# Mutating a minibinder against a Rathayibacter DUF559 protein

The target was a DUF559 domain-containing protein from an unclassified Rathayibacter, possibly a single domain of it. All structures and binding effects here were computed, and none was measured.

Target sequence: MTHWSHRVREAEYRSIRATREEALAQVFQCQPRPLTIAVADSCLRLRLLAPNALAAVVGVLPSRLSGVVRLVDARAESGSESVARVGLVLQGLACDVQVQVPGVGRVDLVVDGWVLIEVDSRAWHDDERSFQRDRRRDRAAAALGYTSLRLTYADVMHDWPRTLDSILAVLARGRPV

Starting binder: FPDFFFVLKYLFDNDIFVLRILQFANLYRIFKQGKISEEEYEELFEELKEETKEEYEEYKEEER

Structure prediction before any mutation:
Amino acid sequence: MTHWSHRVREAEYRSIRATREEALAQVFQCQPRPLTIAVADSCLRLRLLAPNALAAVVGVLPSRLSGVVRLVDARAESGSESVARVGLVLQGLACDVQVQVPGVGRVDLVVDGWVLIEVDSRAWHDDERSFQRDRRRDRAAAALGYTSLRLTYADVMHDWPRTLDSILAVLARGRPV
Amino acid sequence: FPDFFFVLKYLFDNDIFVLRILQFANLYRIFKQGKISEEEYEELFEELKEETKEEYEEYKEEER
């Protein structure tokens, strides 16, 4: 084996500067699912791709995948937020992203206009100040007639079916009067 | 398709891990194009996987 062949292969897959669109197209072609959309959301938010590059990716995909690409939303602030959002949208639920709610603050997701969902994107972080702020925000939301659900990283990434069932059960009961 | 799931467990806090996912996708793409053998693909995949795990552990220590 020669050094040039190993370095050529490394350049073809390790450097993403010239191949970002091909890489993302490959992610979409694997299968349509929340995880692939989360990657695209992060690429746009992190400016790893220009906005017009997503159109180029759509242009090389089979037509059956073009609708999935339209689920991309660069406003998501973490991959787990994107996974949760897409999981909800695929259930046919109306889902707003990064909503400023008067009296509560900025909320990751609002479902059906009244269920506030906060997604903790950090797998390891938990401190007393963040915990107390979250409790105050949840009480403020309740006083204003919202229902707040706080999802952990694990709830979204490792236990989505059970988490989704809980969200659907809340929605089925209807907005509190 | 080889599973990005390992990488996705670490993905969603940091720019570096999004770049790693794109690298895994590119590695699979050149494998599908016949540019590398299955043995080479598996070897390079494990290299990327170990590099990603090391970066994640370093990231966790810096963020504490």
């Amino acid at each position: 084996m020669t050094h040039w062949s190993h370095r050529v292969r490394e350049a073809e897959y390790r450097s993403i500067r010239a191949t970002r669109e091909e890489a993302l197209a490959q992610v979409f072609q694997c299968q349509p699912r929340p995880l692939t959309i989360a990657v695209a959301d992060s690429c746009l938010r992190l400016r790893l791709l220009a906005p017009n590059a997503l159109a180029a990716v759509v242009g090389v995909l089979p037509s059956r995948l073009s609708g999935v690409v339209r689920l991309v939303d660069a406003r998501a602030e973490s991959g787990s937020e994107s996974v949760a959002r897409v999981g909800l949208v695929l259930q046919g639920l109306a889902c707003d992203v990064q909503v400023q709610v008067p009296g509560v603050g900025r909320v990751d997701l609002v479902v059906d206009g009244w269920v506030l969902i906060e997604v903790d994107s950090r797998a390891w972080h938990d401190d007393e100040r963040s915990f107390q702020r979250d409790r105050r925000r949840d009480r403020a939301a309740a006083a204003l007639g919202y229902t707040s659900l706080r999802l952990t990283y694990a709830d979204v990434m490792h236990d989505w079916p059970r988490t989704l069932d809980s969200i659907l059960a809340v929605l089925a009961r209807g907005r509190p009067v | 398709f080889p599973d990005f799931f390992f990488v996705l467990k670490y993905l969603f806090d940091n720019d570096i891990f999004v770049l790693r996912i794109l690298q895994f996708a590119n590695l699979y793409r050149i494998f599908k194009q016949g540019k590398i053998s299955e043995e080479e693909y598996e070897e390079l995949f494990e290299e990327l996987k170990e590099e990603t795990k090391e970066e994640y552990e370093e990231y966790k220590e810096e963020e504490r």

The binder had 64 residues in three helices. Helix 1 lay against target C30, L35 and Y153, helix 2 ran across target A23, V39 and L46, and helix 3 reached target Y13, R14 and W124. Each mutant was compared with the baseline, the best design up to that point. Mutations always refer to the binder, and target residues are marked as such.

## Helix 2 and its surroundings

The first mutant was L19D/L27Y/I30P/K32M. L19 had packed on target I16 and L48, L27 and I30 on target Y13, and K32 had grazed target Q26. Predicted binding was much weaker, and no reliable pose emerged. A charge on a hydrophobic contact and a mid-helix proline were both plausible causes.

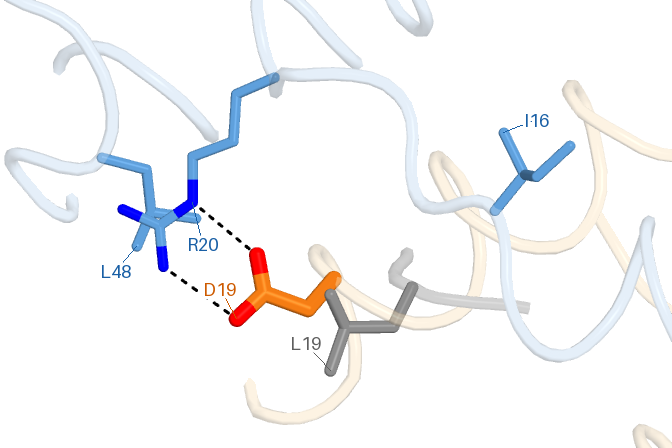
L19D beside target I16, R20 and L48, with the old side chain in gray, the new one in orange and target residues in blue. Each close-up shows one of several predicted models, with close polar atoms joined by dashes; the description keeps to bonds found in a majority of the models.

In F5M/N26Y/Q33K/L44K, F5 and Q33 had lacked stable contacts. N26 had touched target Y13 and A23 and hydrogen-bonded to target T19, while L44 had rested on target Y13. This mutant was expected to be a stronger binder and became the baseline. M5 packed on target L35, Y26 lay on target T19 and E22, and K33 formed a salt bridge with target E22. These gains may together have outweighed the contacts lost with target Y13 and I16.

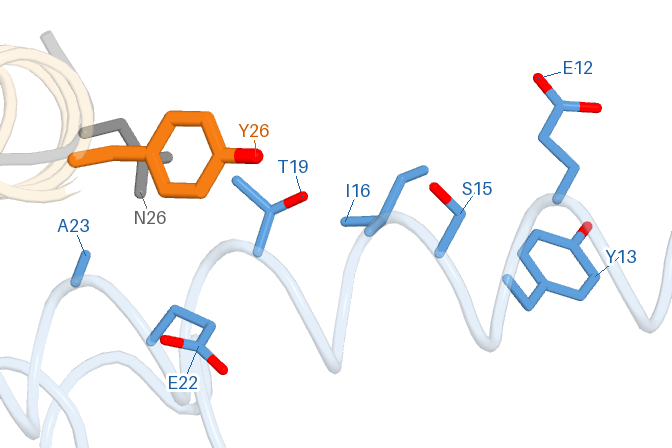
N26Y near target Y13, T19, E22 and A23.

L22A/R29F/E63N followed. L22 had sat among target R20, A23 and C43, R29 had made a salt bridge to target E22 and a hydrogen bond to target Q26, and E63 had touched target W124. Predicted binding was far weaker, with no dependable placement. Alanine probably left a gap, and phenylalanine could not replace arginine's polar bonds.

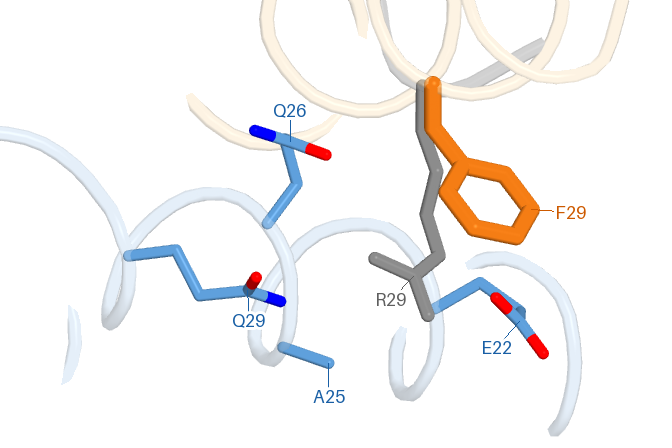
R29F laid onto the baseline pose, near target E22 and Q26.

## The end of helix 1

L8A/F12I/S37T changed L8, which had only brushed target Y153, and S37, which had no lasting contact. F12 had packed on target A38, V39, G79 and M157, with a backbone hydrogen bond to target Y153. The mutant was expected to be a much stronger binder and was carried forward.

I12 packed on target L35, A38, V39 and G79, A8 grazed target L35, and T37 stayed clear. M5 also gained target C30 and T36, and D13 gained target S80, although R29 lost its hydrogen bond. Smaller side chains at 8 and 12 may have let helix 1 settle more snugly, but neither was tested alone.

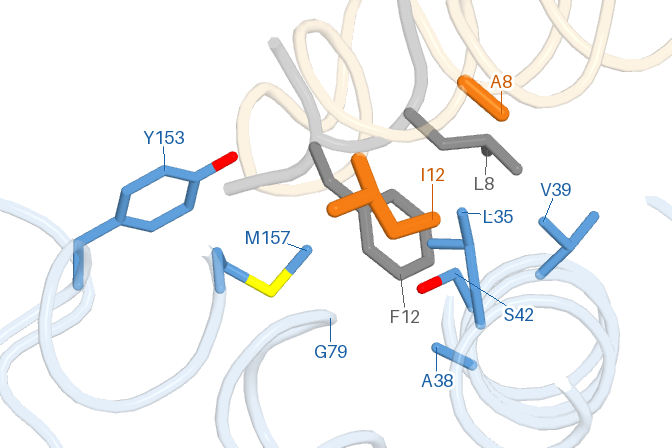
F12I and L8A near target L35, A38, V39, G79 and Y153.

## The contact face of helix 2

In V18P/A25G/I30L, V18 had packed on target S42, L46 and L48, A25 had met target A23, and I30 no longer held a contact. Predicted binding was much weaker, and the pose was uncertain. Proline removes a backbone hydrogen-bond donor and glycine adds flexibility, so helix 2 may have loosened.

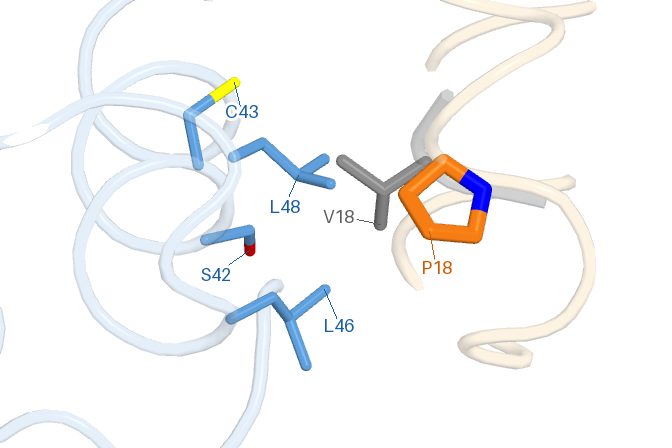
V18P overlaid on the baseline pose, with target S42, C43, L46 and L48.

F4Y/V18P/A25G combined the same proline and glycine with a change at F4, which had packed on target C30. It too was expected to be a far weaker binder and could not be placed reliably. The shared pair was the likely cause.

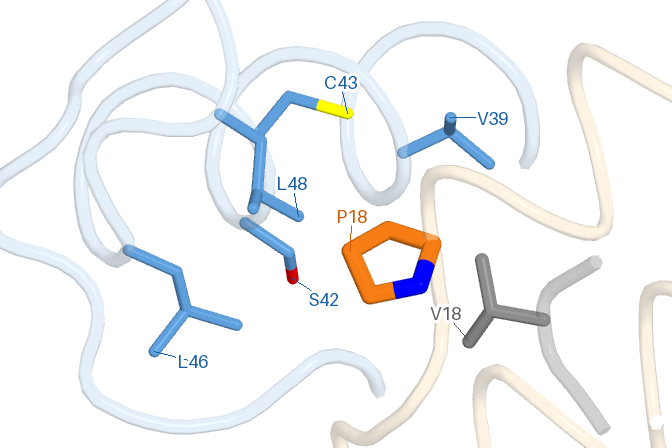
V18P near target V39, S42, C43 and L46.

K9R/I21F/L22W enlarged three contact residues. K9 had hydrogen-bonded to target Y153 and M157 and packed on target M157 and H158. I21 had touched target V39, and L22 target R20, A23 and C43. Predicted binding was much weaker, without a settled pose. Two adjacent aromatic rings may have overfilled a space suited to aliphatic side chains.

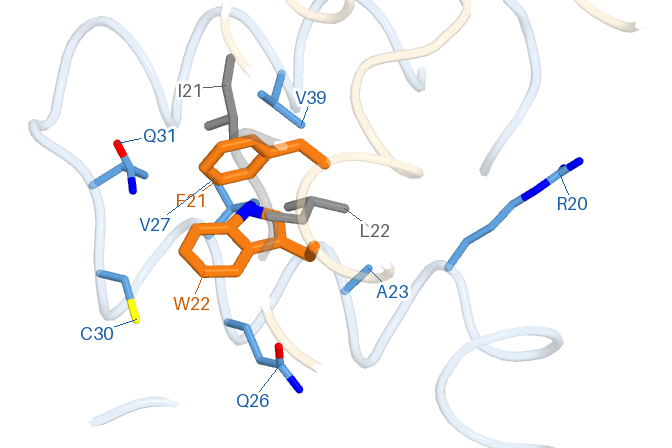
L22W and I21F near target R20, A23, V27 and V39.

D15E/V18A/R29L altered the salt bridges from D15 to target R45 and from R29 to target E22, along with V18's packing on target S42, L46 and L48. A much weaker binder was expected, and the pose shifted. E15 only skimmed target L46, A18 lay on target V39 and S42, and L29 kept its packing on target E22 and Q26. Both salt bridges were gone, as were the contacts of F4 and M5 with target C30, which together probably explained the decline.

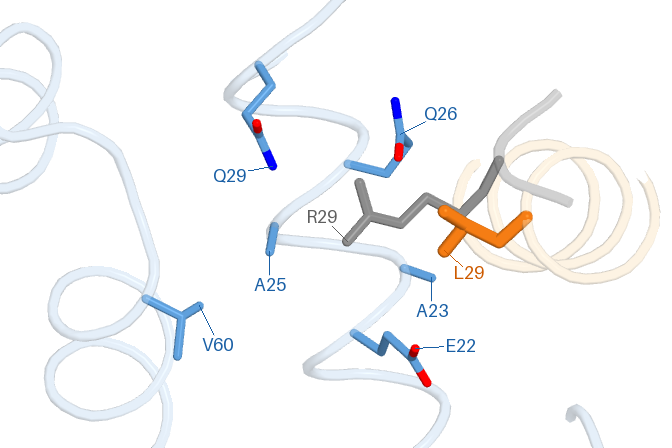
R29L beside target E22, A23 and Q26.

## Where helices 1 and 2 meet the target

F4Y/K9V/L22F changed the residues resting on target C30, on target Y153, M157 and H158, and on target R20, A23 and C43, respectively. Predicted binding was far weaker, and no clear pose formed. Valine could not reach as far as lysine, and a ring at 22 may again have been too bulky.

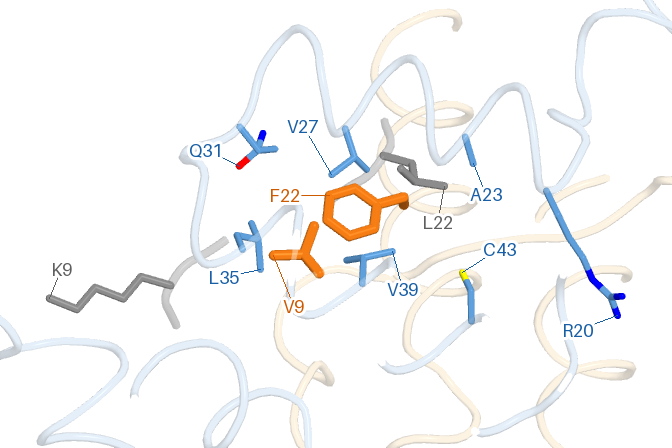
L22F and K9V, with target R20, A23, L35, V39 and C43.

In A8G/D13Y/L22Y, A8 had grazed target L35 and L22 had filled its site by target A23. D13 had hydrogen-bonded to the backbone of target G79 and S80 and to the S80 side chain. This mutant was expected to be a much weaker binder, with an unresolved pose. Tyrosine probably could not reproduce aspartate's compact bonding, though the other mutations may also have contributed.

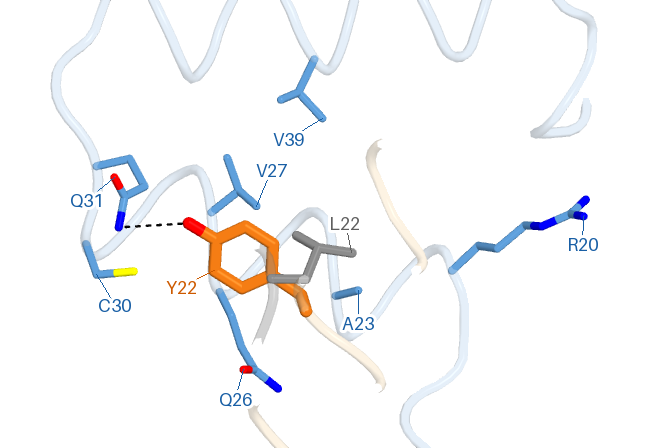
L22Y near target R20, A23, V27 and V39.

F4Y/I12F/D15G touched F4's contact with target C30, I12's site by target L35 and V39, and D15's salt bridge to target R45. Predicted binding was much weaker, with no trustworthy pose. Earlier baselines had accommodated F12, albeit alongside L8, so the lost salt bridge or the new hydroxyl at 4 may have mattered too.

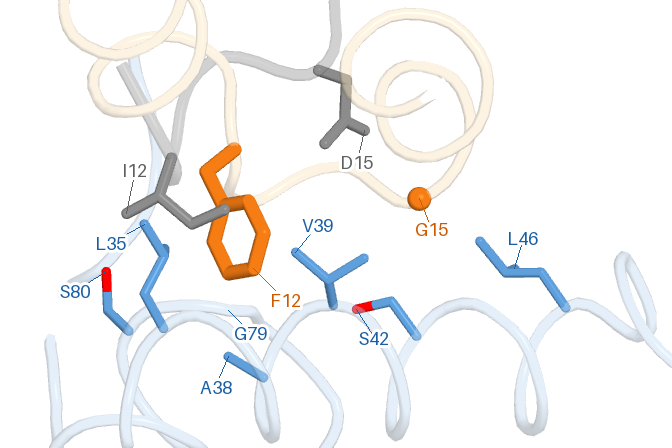
I12F and D15G near target L35, A38, V39, L46 and G79.

A8M/I12L/L22F replaced the residues grazing target L35, packing on target A38 and V39, and lying against target A23. The result was expected to be a far weaker binder and had no well-defined position. Added bulk at 8 and 22, or the changed branching at 12, could have spoiled the fit.

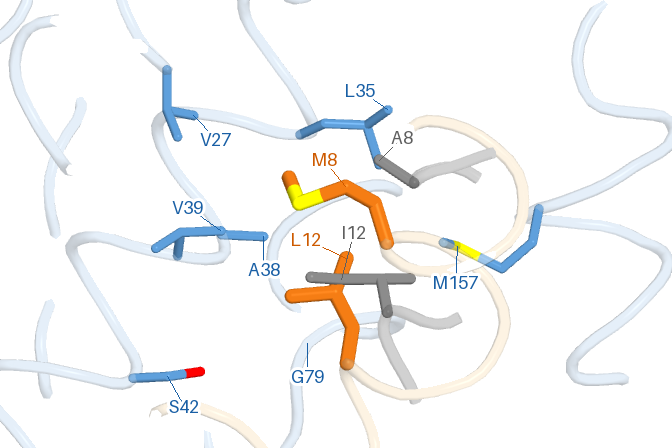
I12L and A8M near target L35, A38, V39 and M157.

## The rim of the interface

In Y10Q/I30L/E63N, Y10 had packed on target H158, while I30 and E63 had no persistent contacts. Predicted binding was stronger, and this became the baseline. The backbone of Q10 hydrogen-bonded to target R122 and R29 regained its bond to target Q26, while K9 left target H158. L30 and N63 stayed off the target. The added hydrogen bonds may have helped, but no mutation could be credited alone.

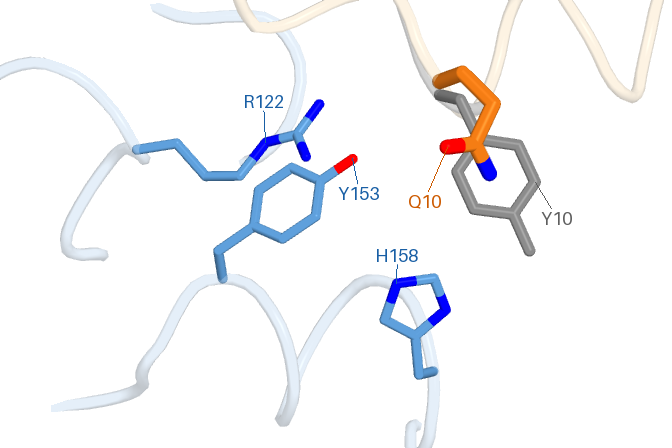
Y10Q near target R122, Y153 and H158.

## The start of helix 2

F4Y/V18P/A25G was then applied to the new baseline, where F4 still met target C30, A25 met target A23, and V18 packed on target S42, C43, L46 and L48. Predicted binding was again far weaker and the pose unreliable, consistent with a disturbed helix 2.

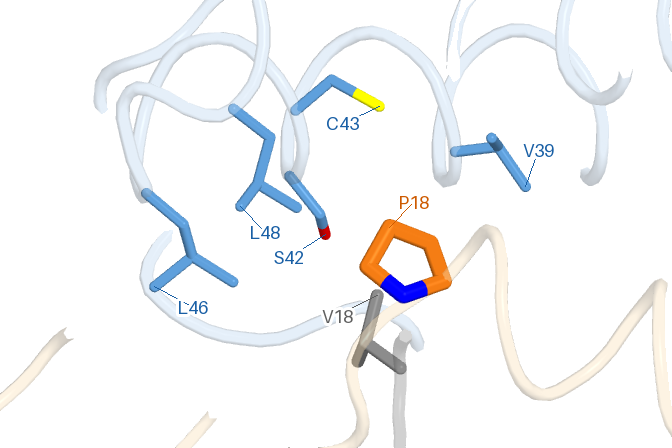
V18P among target S42, C43, L46 and L48.

F6E/V18P/L19E changed the same valine, L19, which had packed on target R20, and F6, which had no regular contact. It was expected to be a much weaker binder, although it held a pose. P18 kept target S42, L46 and L48, E19 formed a salt bridge with target R20, and E6 stayed clear. Q10 lost its bond to target R122. These contacts did not readily explain so large a drop, but they showed that P18 need not abolish the pose.

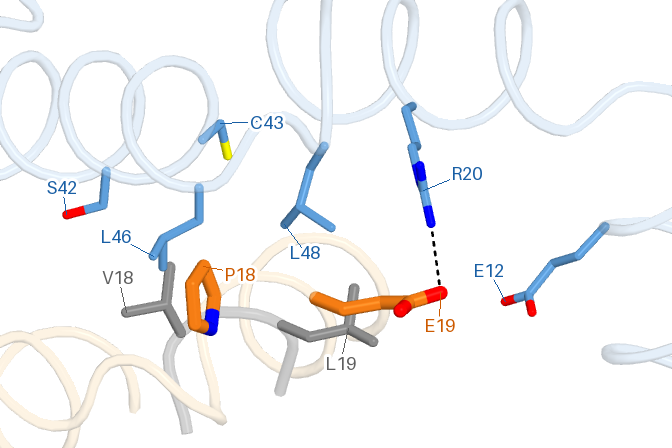
V18P and L19E near target R20, S42, L46 and L48.

## The resulting design

The best design combined F5M/N26Y/Q33K/L44K, L8A/F12I/S37T and Y10Q/I30L/E63N. It was expected to be a much stronger binder than the start, with a confidently modelled interface on helices 1 and 2.

Final binder: FPDFMFVAKQLIDNDIFVLRILQFAYLYRLFKKGKITEEEYEEKFEELKEETKEEYEEYKEENR

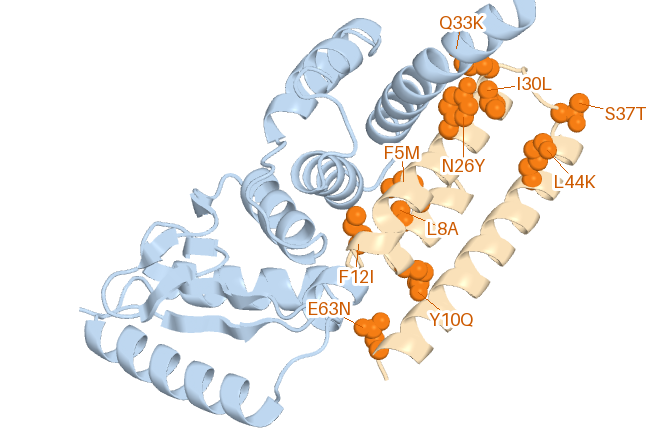
The final complex, with the target in pale blue, the binder in pale orange and side chains that differ from the start as orange spheres.

## What this target wants

The predictions favored a hydrophobic centre of moderately sized side chains. Binder I12 fitted target L35, A38 and V39, with a small A8 nearby and F4 and M5 covering target C30. Binder V18, I21, L22 and A25 continued this surface across target A23, V39, C43 and L46.

Around it, they favored specific polar partners: binder D13 for the target G79–S80 loop, D15 for target R45, and R29 for target E22 and Q26. Binder K9 and Q10 held the edge at target Y153, M157 and R122. Stable helix 3 contacts appeared dispensable.

The predictions disfavored alanine or aromatics at binder position 22, proline or glycine in helix 2, acids at 19, tyrosine at 4, and removal of the charges at 13, 15 and 29. Because every mutant carried several mutations, these preferences remain inferences from combinations.